Designing a two-helix binder against BLOC-1 subunit 7

The surface to be covered is a long, mostly helical face of biogenesis of lysosome-related organelles complex 1 subunit 7, from Gnathostomata. It is rich in leucine, isoleucine and valine, edged with charged and polar residues, and interrupted by one short loop. The binder is a 71-residue minibinder that lays two helices along it. Structures and binding effects alike were computed, not measured; however plausible they look, they remain predictions.

Target sequence: MAAAAATTTTTSTTTTAVPSGPASPAGPAARDLFAEGLLEFLRPAVRQLDTHVHAVRESQVELREHIDSLATELCRINEDQKVALDLDPYVKKLLNARRRVVLVNNILQNAQERLRRLSHGIAKETARRKAMLESGGSYPQGSPSK

Starting binder sequence: NIFDYNEDIEEELEEILRRLEKAVAEEMKNGDDGEELEKQKRKVKKVKKLHKATAKKTKKAEKLLKSIESV

Modelled complex:
């Protein structure tokens, strides 16, 4: 049953957008232009996103430090005076928010590492494609196992 | 999403800061105009300012991420 699909589809039609054979009117230049446009958009966008994530993380570290200072002082005031409004629930919310900021900061650090690896991979693929186009190479270094 | 999670935290912090500002102001009315309480009020304002700056940076990152996802 599956053999019939493998006979025809695997040779030409399996990859509608891969080799130069599938649709004669869509030549290699059109495919290269689309791929180059996508890579050109992704590379600066990933770098820009990484810059913004880094700025958020730095801001979160500073926010955490000020939350700690405020929570410490409010705890002291609450113990000393027993003010009309109980400050303990607000101190607990501050400490919980601090913990959540730390968790998000760690998650963002991992995301930054992944974005930097992606940006590096895009730069390598862009350079490989340009080198292949200039030389007309024997055959491309196929798709990585990504 | 990391950015959805971060947005929730910033909303919660804003609410907490509003409530703390009210509590500090009430303490100042009851406990006289001490230097200690004015110092705490300034700390609350600094935390509010830093929170707003963080929220702006987070929103910029969110907009960029949405732009990337739409491609």
């Amino acid at each position: 049953m599956a053999a019939a699909a493998a006979t025809t589809t695997t040779t030409s039609t399996t990859t509608t957008a891969v080799p130069s054979g599938p649709a004669s009117p869509a030549g290699p230049a059109a495919r290269d232009l689309f791929a180059e446009g996508l890579l050109e958009f992704l590379r600066p966008a990933v770098r820009q996103l990484d810059t913004h994530v880094h700025a958020v993380r730095e801001s979160q570290v500073e926010l955490r430090e000020h939350i700690d200072s405020l929570a410490t002082e409010l705890c002291r005031i609450n113990e000393d005076q027993k003010v009309a409004l109980d400050l303990d629930p607000y101190v607990k919310k501050l400490l919980n928010a601090r913990r959540r900021v730390v968790l998000v900061n760690n998650i963002l650090q991992n995301a930054q590492e992944r974005l930097r690896r992606l940006s590096h991979g895009i730069a390598k693929e862009t350079a490989r494609r340009k080198a292949m186009l200039e030389s007309g190479g024997s055959y491309p270094q196929g798709s990585p196992s990504k | 999403n990391i950015f959805d999670y971060n947005e929730d935290i910033e909303e919660e912090l804003e609410e907490i800061l509003r409530r703390l500002e009210k509590a500090v102001a009430e303490e100042m009315k009851n406990g006289d105009d001490g230097e200690e309480l004015e110092k705490q009020k300034r700390k609350v304002k600094k935390v509010k300012k830093l929170h707003k700056a963080t929220a702006k940076k987070t929103k910029k990152a969110e907009k960029l991420l949405k732009s990337i996802e739409s491609v």

Helix 1 of the binder runs along the target's later stretch, from Ile107 back to Tyr90. Its Ile2, Tyr5, Ile9, Leu13, Ile16 and Leu20 supply nonpolar contacts, while Glu12 forms a salt bridge with the target's Arg100. The target's loop, Lys82 to Leu85, lies near the binder's turn. Helix 2 then follows the earlier stretch, from the target's Ile77 down to Phe41, with Val44, Val47, Leu50, Leu65 and Ile68 as its nonpolar side chains. The starting design is the first parent sequence; a variant replaces it only when predicted to bind better.

1. Versus the parent sequence, Y5V + K57W was predicted to bind far worse. In helix 1, Tyr5 had rested on the target's Val104; in helix 2, Lys57 had lain against the target's Ala55. The variant gave no placement reliable enough to read new contacts from. Losing the aromatic ring at position 5 may have hurt, but the two mutations came together and cannot be separated. The parent sequence stayed unchanged.

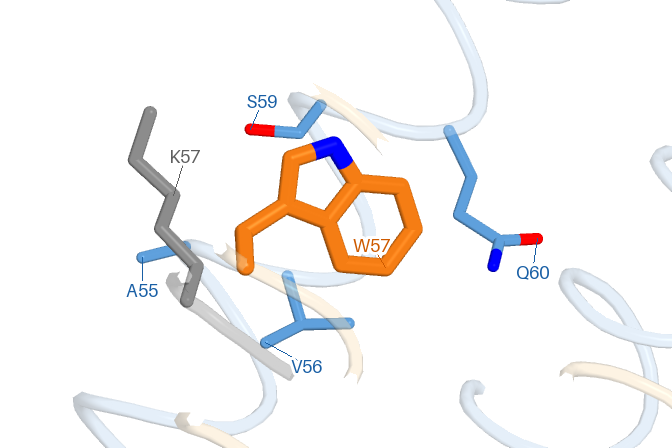
Close-up of K57W, with the old side chain in gray, the new one in orange and the target's Ala55, Val56, Ser59 and Gln60 in blue. Each close-up shows one of several predicted models, with close polar atoms joined by dashes; a bond that most other predictions lack is treated as absent in the text.

2. As a result of N6L + R19S, predicted affinity increased greatly. Both positions are in helix 1. Asn6 had hydrogen-bonded to the target's Gln60 and touched Val104; Leu6 gave up the hydrogen bond and kept Val104. Residue 19 only grazed the target's Tyr90, before and after. Elsewhere, the binder's Glu27 gained a hydrogen bond to the backbone of the target's Ala84. A nonpolar side chain probably suits Val104 better than an amide, though R19S may have contributed. Both mutations were carried forward.

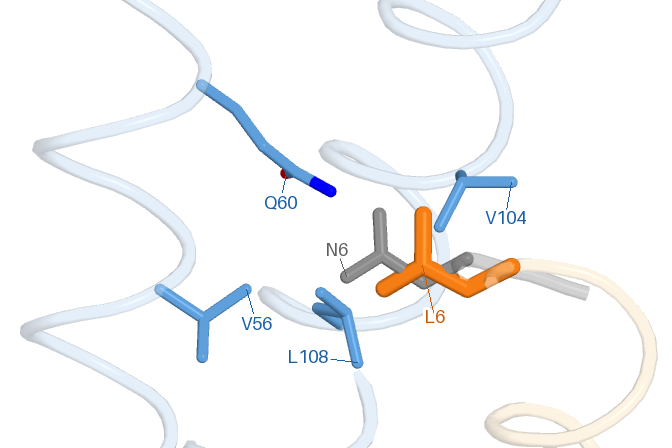
Close-up of N6L beside the target's Val56, Gln60, Val104 and Leu108.

3. Variant D8R + E12Y, scored against the target, showed a large loss in predicted affinity. Asp8 and Glu12, both in helix 1, had each formed a salt bridge with the target's Arg100. Arg8 instead put a like charge near Arg100, and Tyr12 lay against the target's Lys93 and Ala97, in a different overall pose. The likely reason is charge: two attractions were lost and a repulsion was added. Neither mutation was kept.

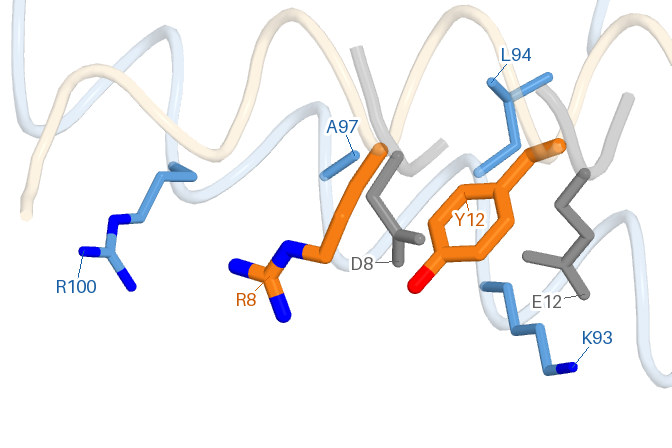
Close-up of D8R and E12Y, with the old binder laid onto the new pose and the target's Lys93, Leu94, Ala97 and Arg100 drawn.

4. Where L17F + E36W was made, this binder's predicted affinity slipped a long way. Leu17, in helix 1, had made only light contact with the target's Leu70 and Leu94. Glu36, at the start of helix 2, had sat against Ile77 and close to the like-charged Glu73. No trustworthy pose emerged, so the new contacts are unknown. Both mutations add bulk, and the interface may not have had room for it at one site or the other. The parent sequence was retained.

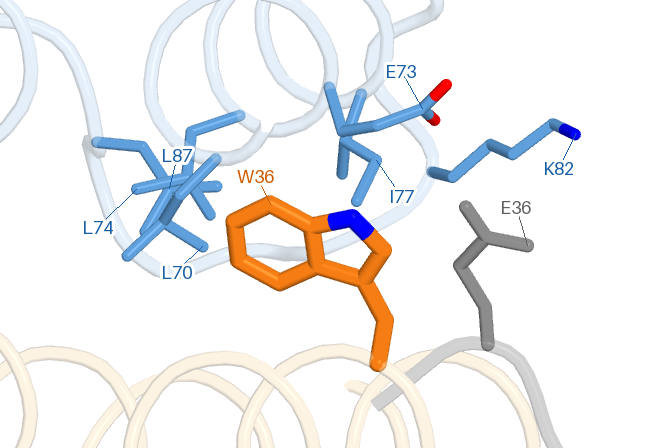
Close-up of E36W, laid onto the earlier design's pose, near the target's Leu70, Glu73, Leu74, Ile77, Lys82 and Leu87.

5. Predicted affinity for the L50I variant went up. Residue 50 is in the middle of helix 2, and both leucine and isoleucine rested on the target's Glu62, Leu63 and His66. The one listed change was elsewhere: the binder's Ala23 now touched the target's Leu85. The contacts therefore do not really explain the gain, although the mutation was made alone and the effect belongs to it. Ile50 joined the parent sequence.

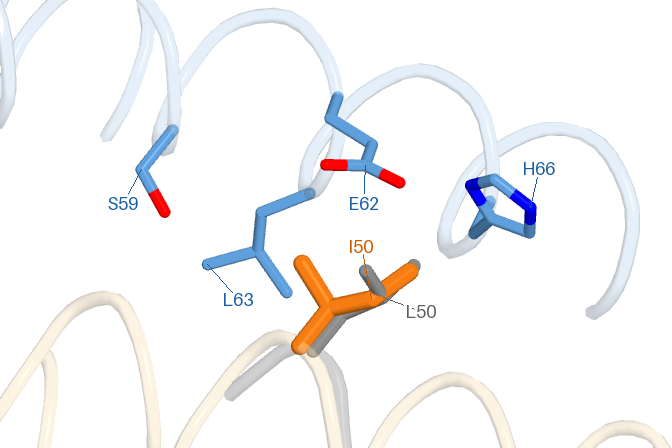
Close-up of L50I against the target's Ser59, Glu62, Leu63 and His66.

6. Versus the parent sequence, I16V was predicted to bind far worse. Ile16, in helix 1, had packed against the target's Lys93 and Leu94. Val16 touched Tyr90 instead, and the whole pose differed. Valine is smaller by one carbon, so it may have filled this part of the interface too poorly to hold the original arrangement. Because this mutation was also made alone, the loss is its own. Ile16 stayed.

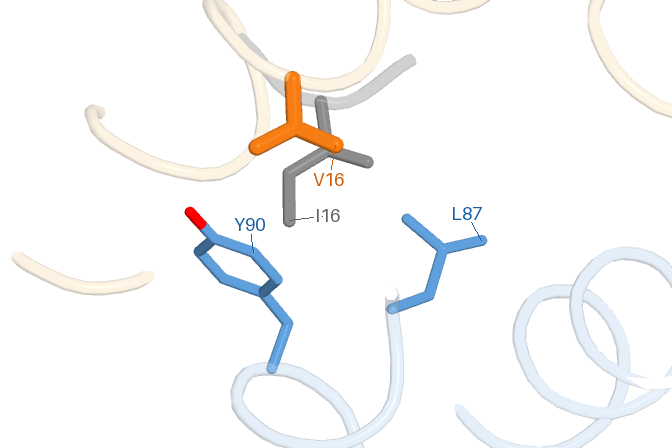
Close-up of I16V, with the old binder laid onto the new pose and the target's Leu87 and Tyr90 drawn.

7. As a result of Q40A + L64S, predicted affinity increased. Both positions are in helix 2. Gln40 had lain on the target's Leu74 and Ile77, which Ala40 touched only lightly. Ser64 kept Leu49 and His52 but lost Gln48. Meanwhile the binder's Ser19 gained a hydrogen bond to the target's Tyr90, and Leu20 reached Leu70. Removing a polar amide from a nonpolar patch may have helped, but the pair does not show which mutation mattered. Both entered the parent sequence.

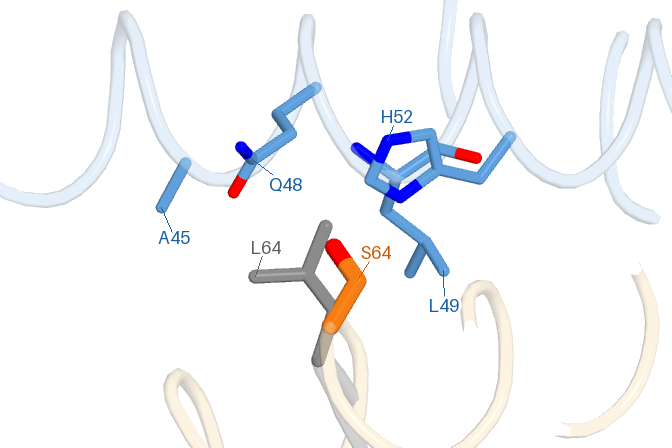
Close-up of L64S beside the target's Ala45, Gln48, Leu49 and His52.

8. Variant S64L + V71L, scored against the target, showed about no change in predicted affinity. Leu64 restored the contact with the target's Gln48 while keeping Leu49 and His52. At the binder's C-terminal end, residue 71 rested on the target's Phe41 as either valine or leucine. The target seems to accept a small polar or a larger nonpolar side chain at position 64, at least in this pairing. The parent sequence kept Ser64 and Val71.

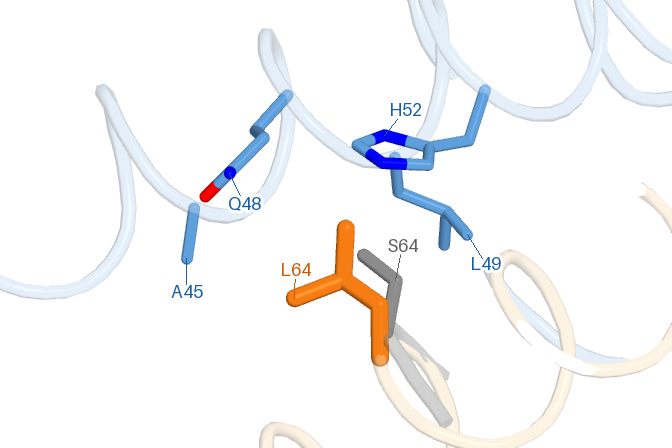
Close-up of S64L beside the target's Ala45, Gln48, Leu49 and His52.

9. Where F3P + E36V was made, this binder's predicted affinity was roughly preserved. Phe3, near the start of helix 1, had only brushed the target's Val53, and Pro3 had no lasting contact. Val36 kept Ile77, added Lys82 and Val83, and removed the like charge near the target's Asp80. Against that, the binder's Lys39 lost its salt bridge with Glu73. These gains and losses may have offset each other. Neither mutation was adopted.

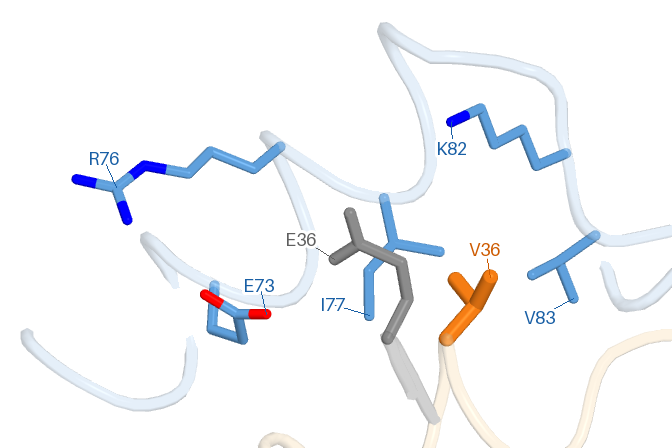
Close-up of E36V among the target's Glu73, Arg76, Ile77, Lys82 and Val83.

10. Predicted affinity for the E36F + K60E variant stayed about the same. Phe36 exchanged Ile77 for the target's Lys82 and Val83. In helix 2, Lys60 had lain against His52; with Glu60, the binder's backbone at that position hydrogen-bonded to His52. Near the turn, Asp33 gained a hydrogen bond to the backbone of Ala84 while Glu27 lost its own. Position 36 apparently tolerates a nonpolar side chain, even an aromatic one. The parent sequence was left alone.

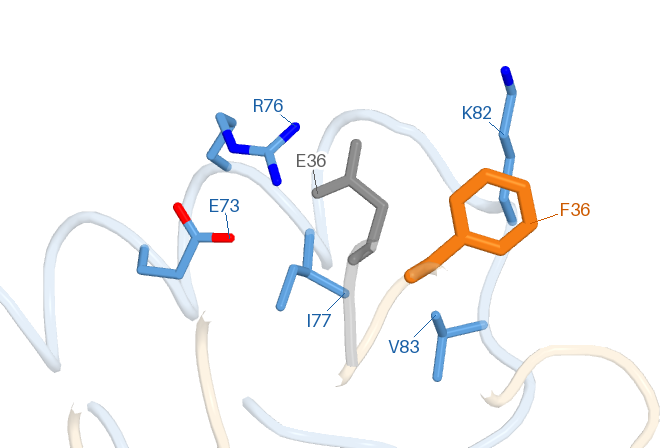
Close-up of E36F among the target's Glu73, Arg76, Ile77, Lys82 and Val83.

11. Versus the parent sequence, Y5F + L6M was predicted to bind about equally well. Phe5 kept the target's Val104 and added Leu103; Met6 kept Val104 and added Leu108. In exchange, the binder's Ile2 lost Leu108. Tyr5 had no listed hydrogen bond to the target, so dropping its hydroxyl probably cost little while the ring remained. Tyr5 and Leu6 were retained.

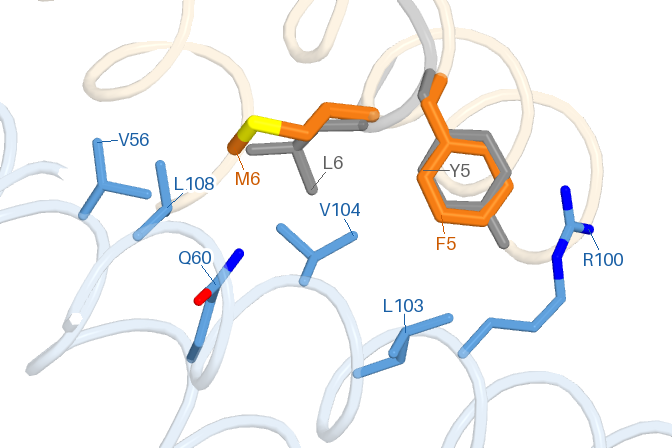
Close-up of Y5F and L6M beside the target's Val56, Gln60, Arg100, Leu103, Val104 and Leu108.

12. As a result of L37T + I68R, predicted affinity decreased. Leu37, early in helix 2, had packed on the target's Val83; Thr37 made only light contact there. Ile68, near the far end, had rested on Ala45, Val46 and Leu49, whereas Arg68 just grazed Leu49 and Leu115. Contacts near the turn were also lost, including Ser19 with Tyr90. Polar and charged side chains probably suit these nonpolar patches poorly, but the two effects cannot be divided. The parent sequence stood.

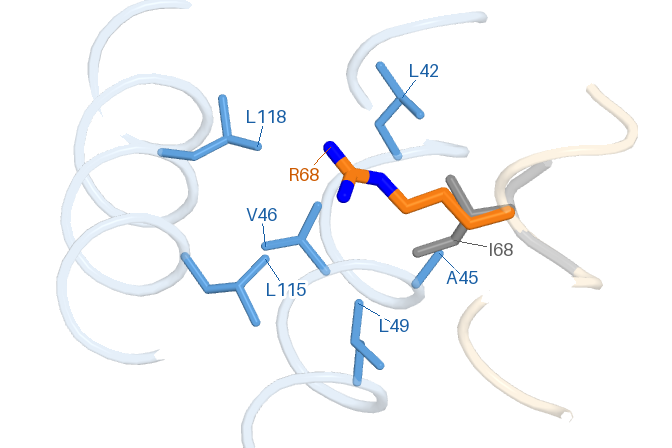
Close-up of I68R near the target's Leu42, Ala45, Val46, Leu49, Leu115 and Leu118.

13. Variant A40I, scored against the target, showed about no change in predicted affinity. Ala40 had only skimmed the target's Leu70, Glu73, Leu74 and Ile77. Ile40 packed firmly on Leu74, Ile77 and Leu87, but the binder's Glu27 lost its contacts with Val83 and Ala84. The better local fit may have been paid for at the loop. Ala40 remained.

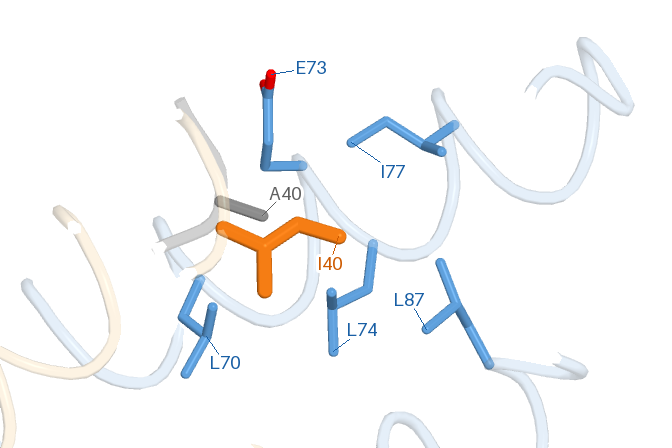
Close-up of A40I among the target's Leu70, Glu73, Leu74, Ile77 and Leu87.

14. Where S19K was made, this binder's predicted affinity was roughly preserved. Ser19 had hydrogen-bonded to the target's Tyr90; Lys19 merely grazed it. The binder's Asp33 also lost its contact with Val83. With only this mutation made, the result suggests that the Ser19 hydrogen bond contributes little. Serine was kept.

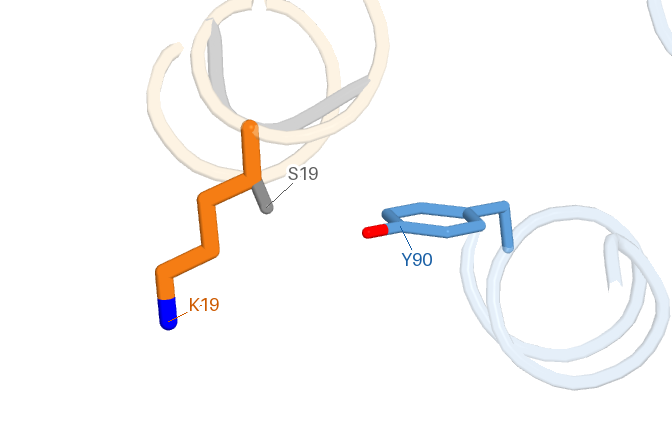
Close-up of S19K beside the target's Tyr90.

15. Predicted affinity for the S19A + L37I variant stayed about the same. Ala19, like Lys19, gave up the hydrogen bond to Tyr90 and kept only slight contact. Ile37 held the target's Val83 and added Ile77. Exchanging one nonpolar side chain for another of the same size plausibly changes little at position 37. The parent sequence did not change.

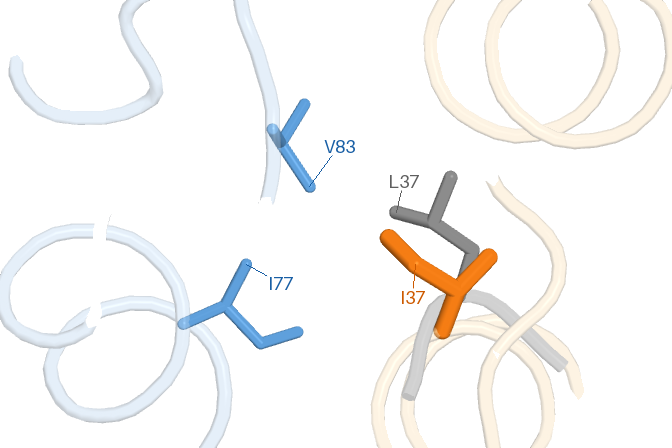
Close-up of L37I beside the target's Ile77 and Val83.

16. Versus the parent sequence, L6I + L20K was predicted to bind far worse. Ile6 kept Val104 and added Leu108. Leu20, in helix 1, had packed on the target's Leu70, Leu74 and Tyr90; Lys20 lost both leucines, though it hydrogen-bonded to the backbone of Tyr90. The pose shifted, and Tyr5 lost Val104. A charged side chain in a leucine-lined site is the likelier problem, but L6I is not cleared. Neither mutation was kept.

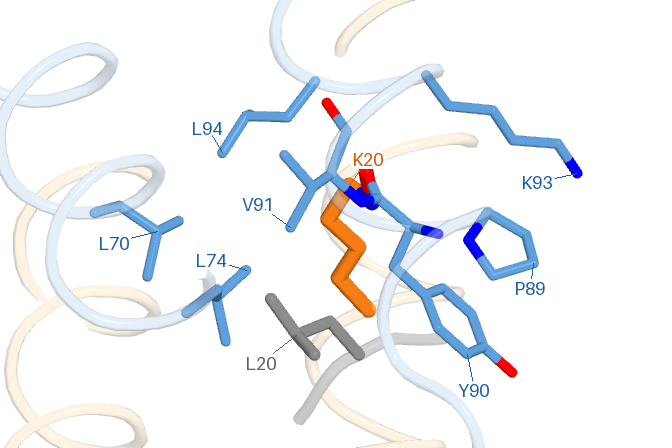
Close-up of L20K among the target's Leu70, Leu74, Pro89, Tyr90, Val91, Lys93 and Leu94.

17. As a result of T54K + K60L, predicted affinity decreased greatly. Thr54, in helix 2, had hydrogen-bonded to the target's Ser59 and packed against it, while Lys60 had lain on His52. In the variant's different pose, neither new side chain held a lasting contact. Lysine is larger than threonine and charged, which may not suit the spot beside Ser59, but K60L could share the blame. Both original residues stayed.

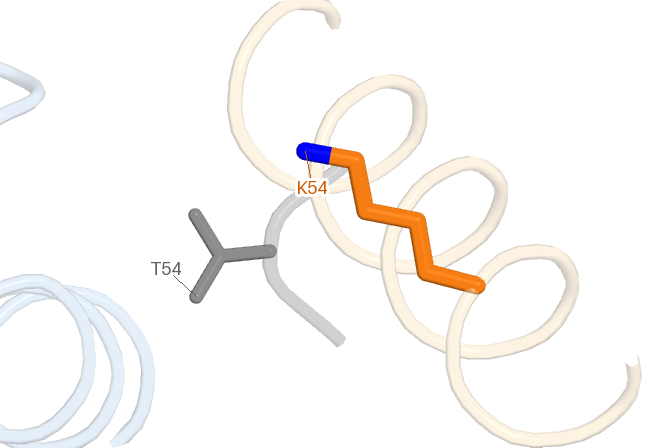
Close-up of T54K, with the old binder laid onto the new pose and no target residue close enough to be drawn.

The best design overall is therefore the parent sequence that came out of the seventh trial, carrying N6L, R19S, Q40A, L50I and L64S. It is predicted to bind far better than the starting design, and its modelled interface is confident.

Final binder sequence: NIFDYLEDIEEELEEILRSLEKAVAEEMKNGDDGEELEKAKRKVKKVKKIHKATAKKTKKAEKSLKSIESV

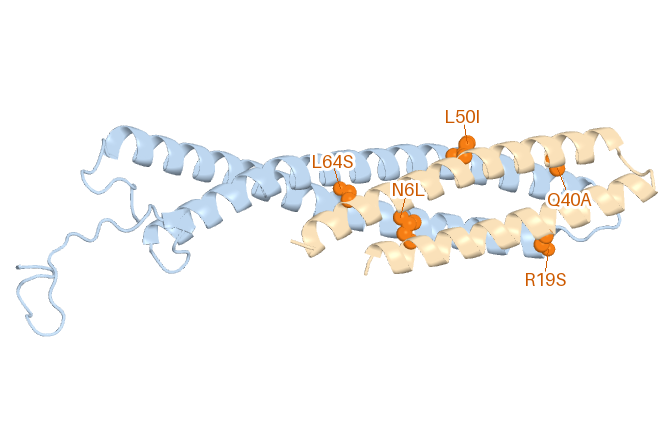
The whole final complex, with the target in pale blue, the binder in pale orange and the side chains that differ from the start as orange spheres.

What this target wants, as far as the predictions show, is a nonpolar stripe along each binder helix. In helix 1, they favor an aromatic side chain at position 5, leucine or methionine at 6, isoleucine rather than valine at 16, and leucine at 20. Acidic residues at 8 and 12 suit the target's Arg100. In helix 2, they favor leucine or isoleucine at 37, isoleucine at 50 and 68, and threonine at 54. Positions 19, 36, 40 and 64 look more forgiving, since each accepted quite different side chains in the final background.

What to avoid is clearest where a mutation stood alone: trimming Ile16 to valine. Basic charge facing Arg100, lysine at 20 or 54, and arginine at 68 are also disfavored, but each came with a second mutation, so those warnings are less certain.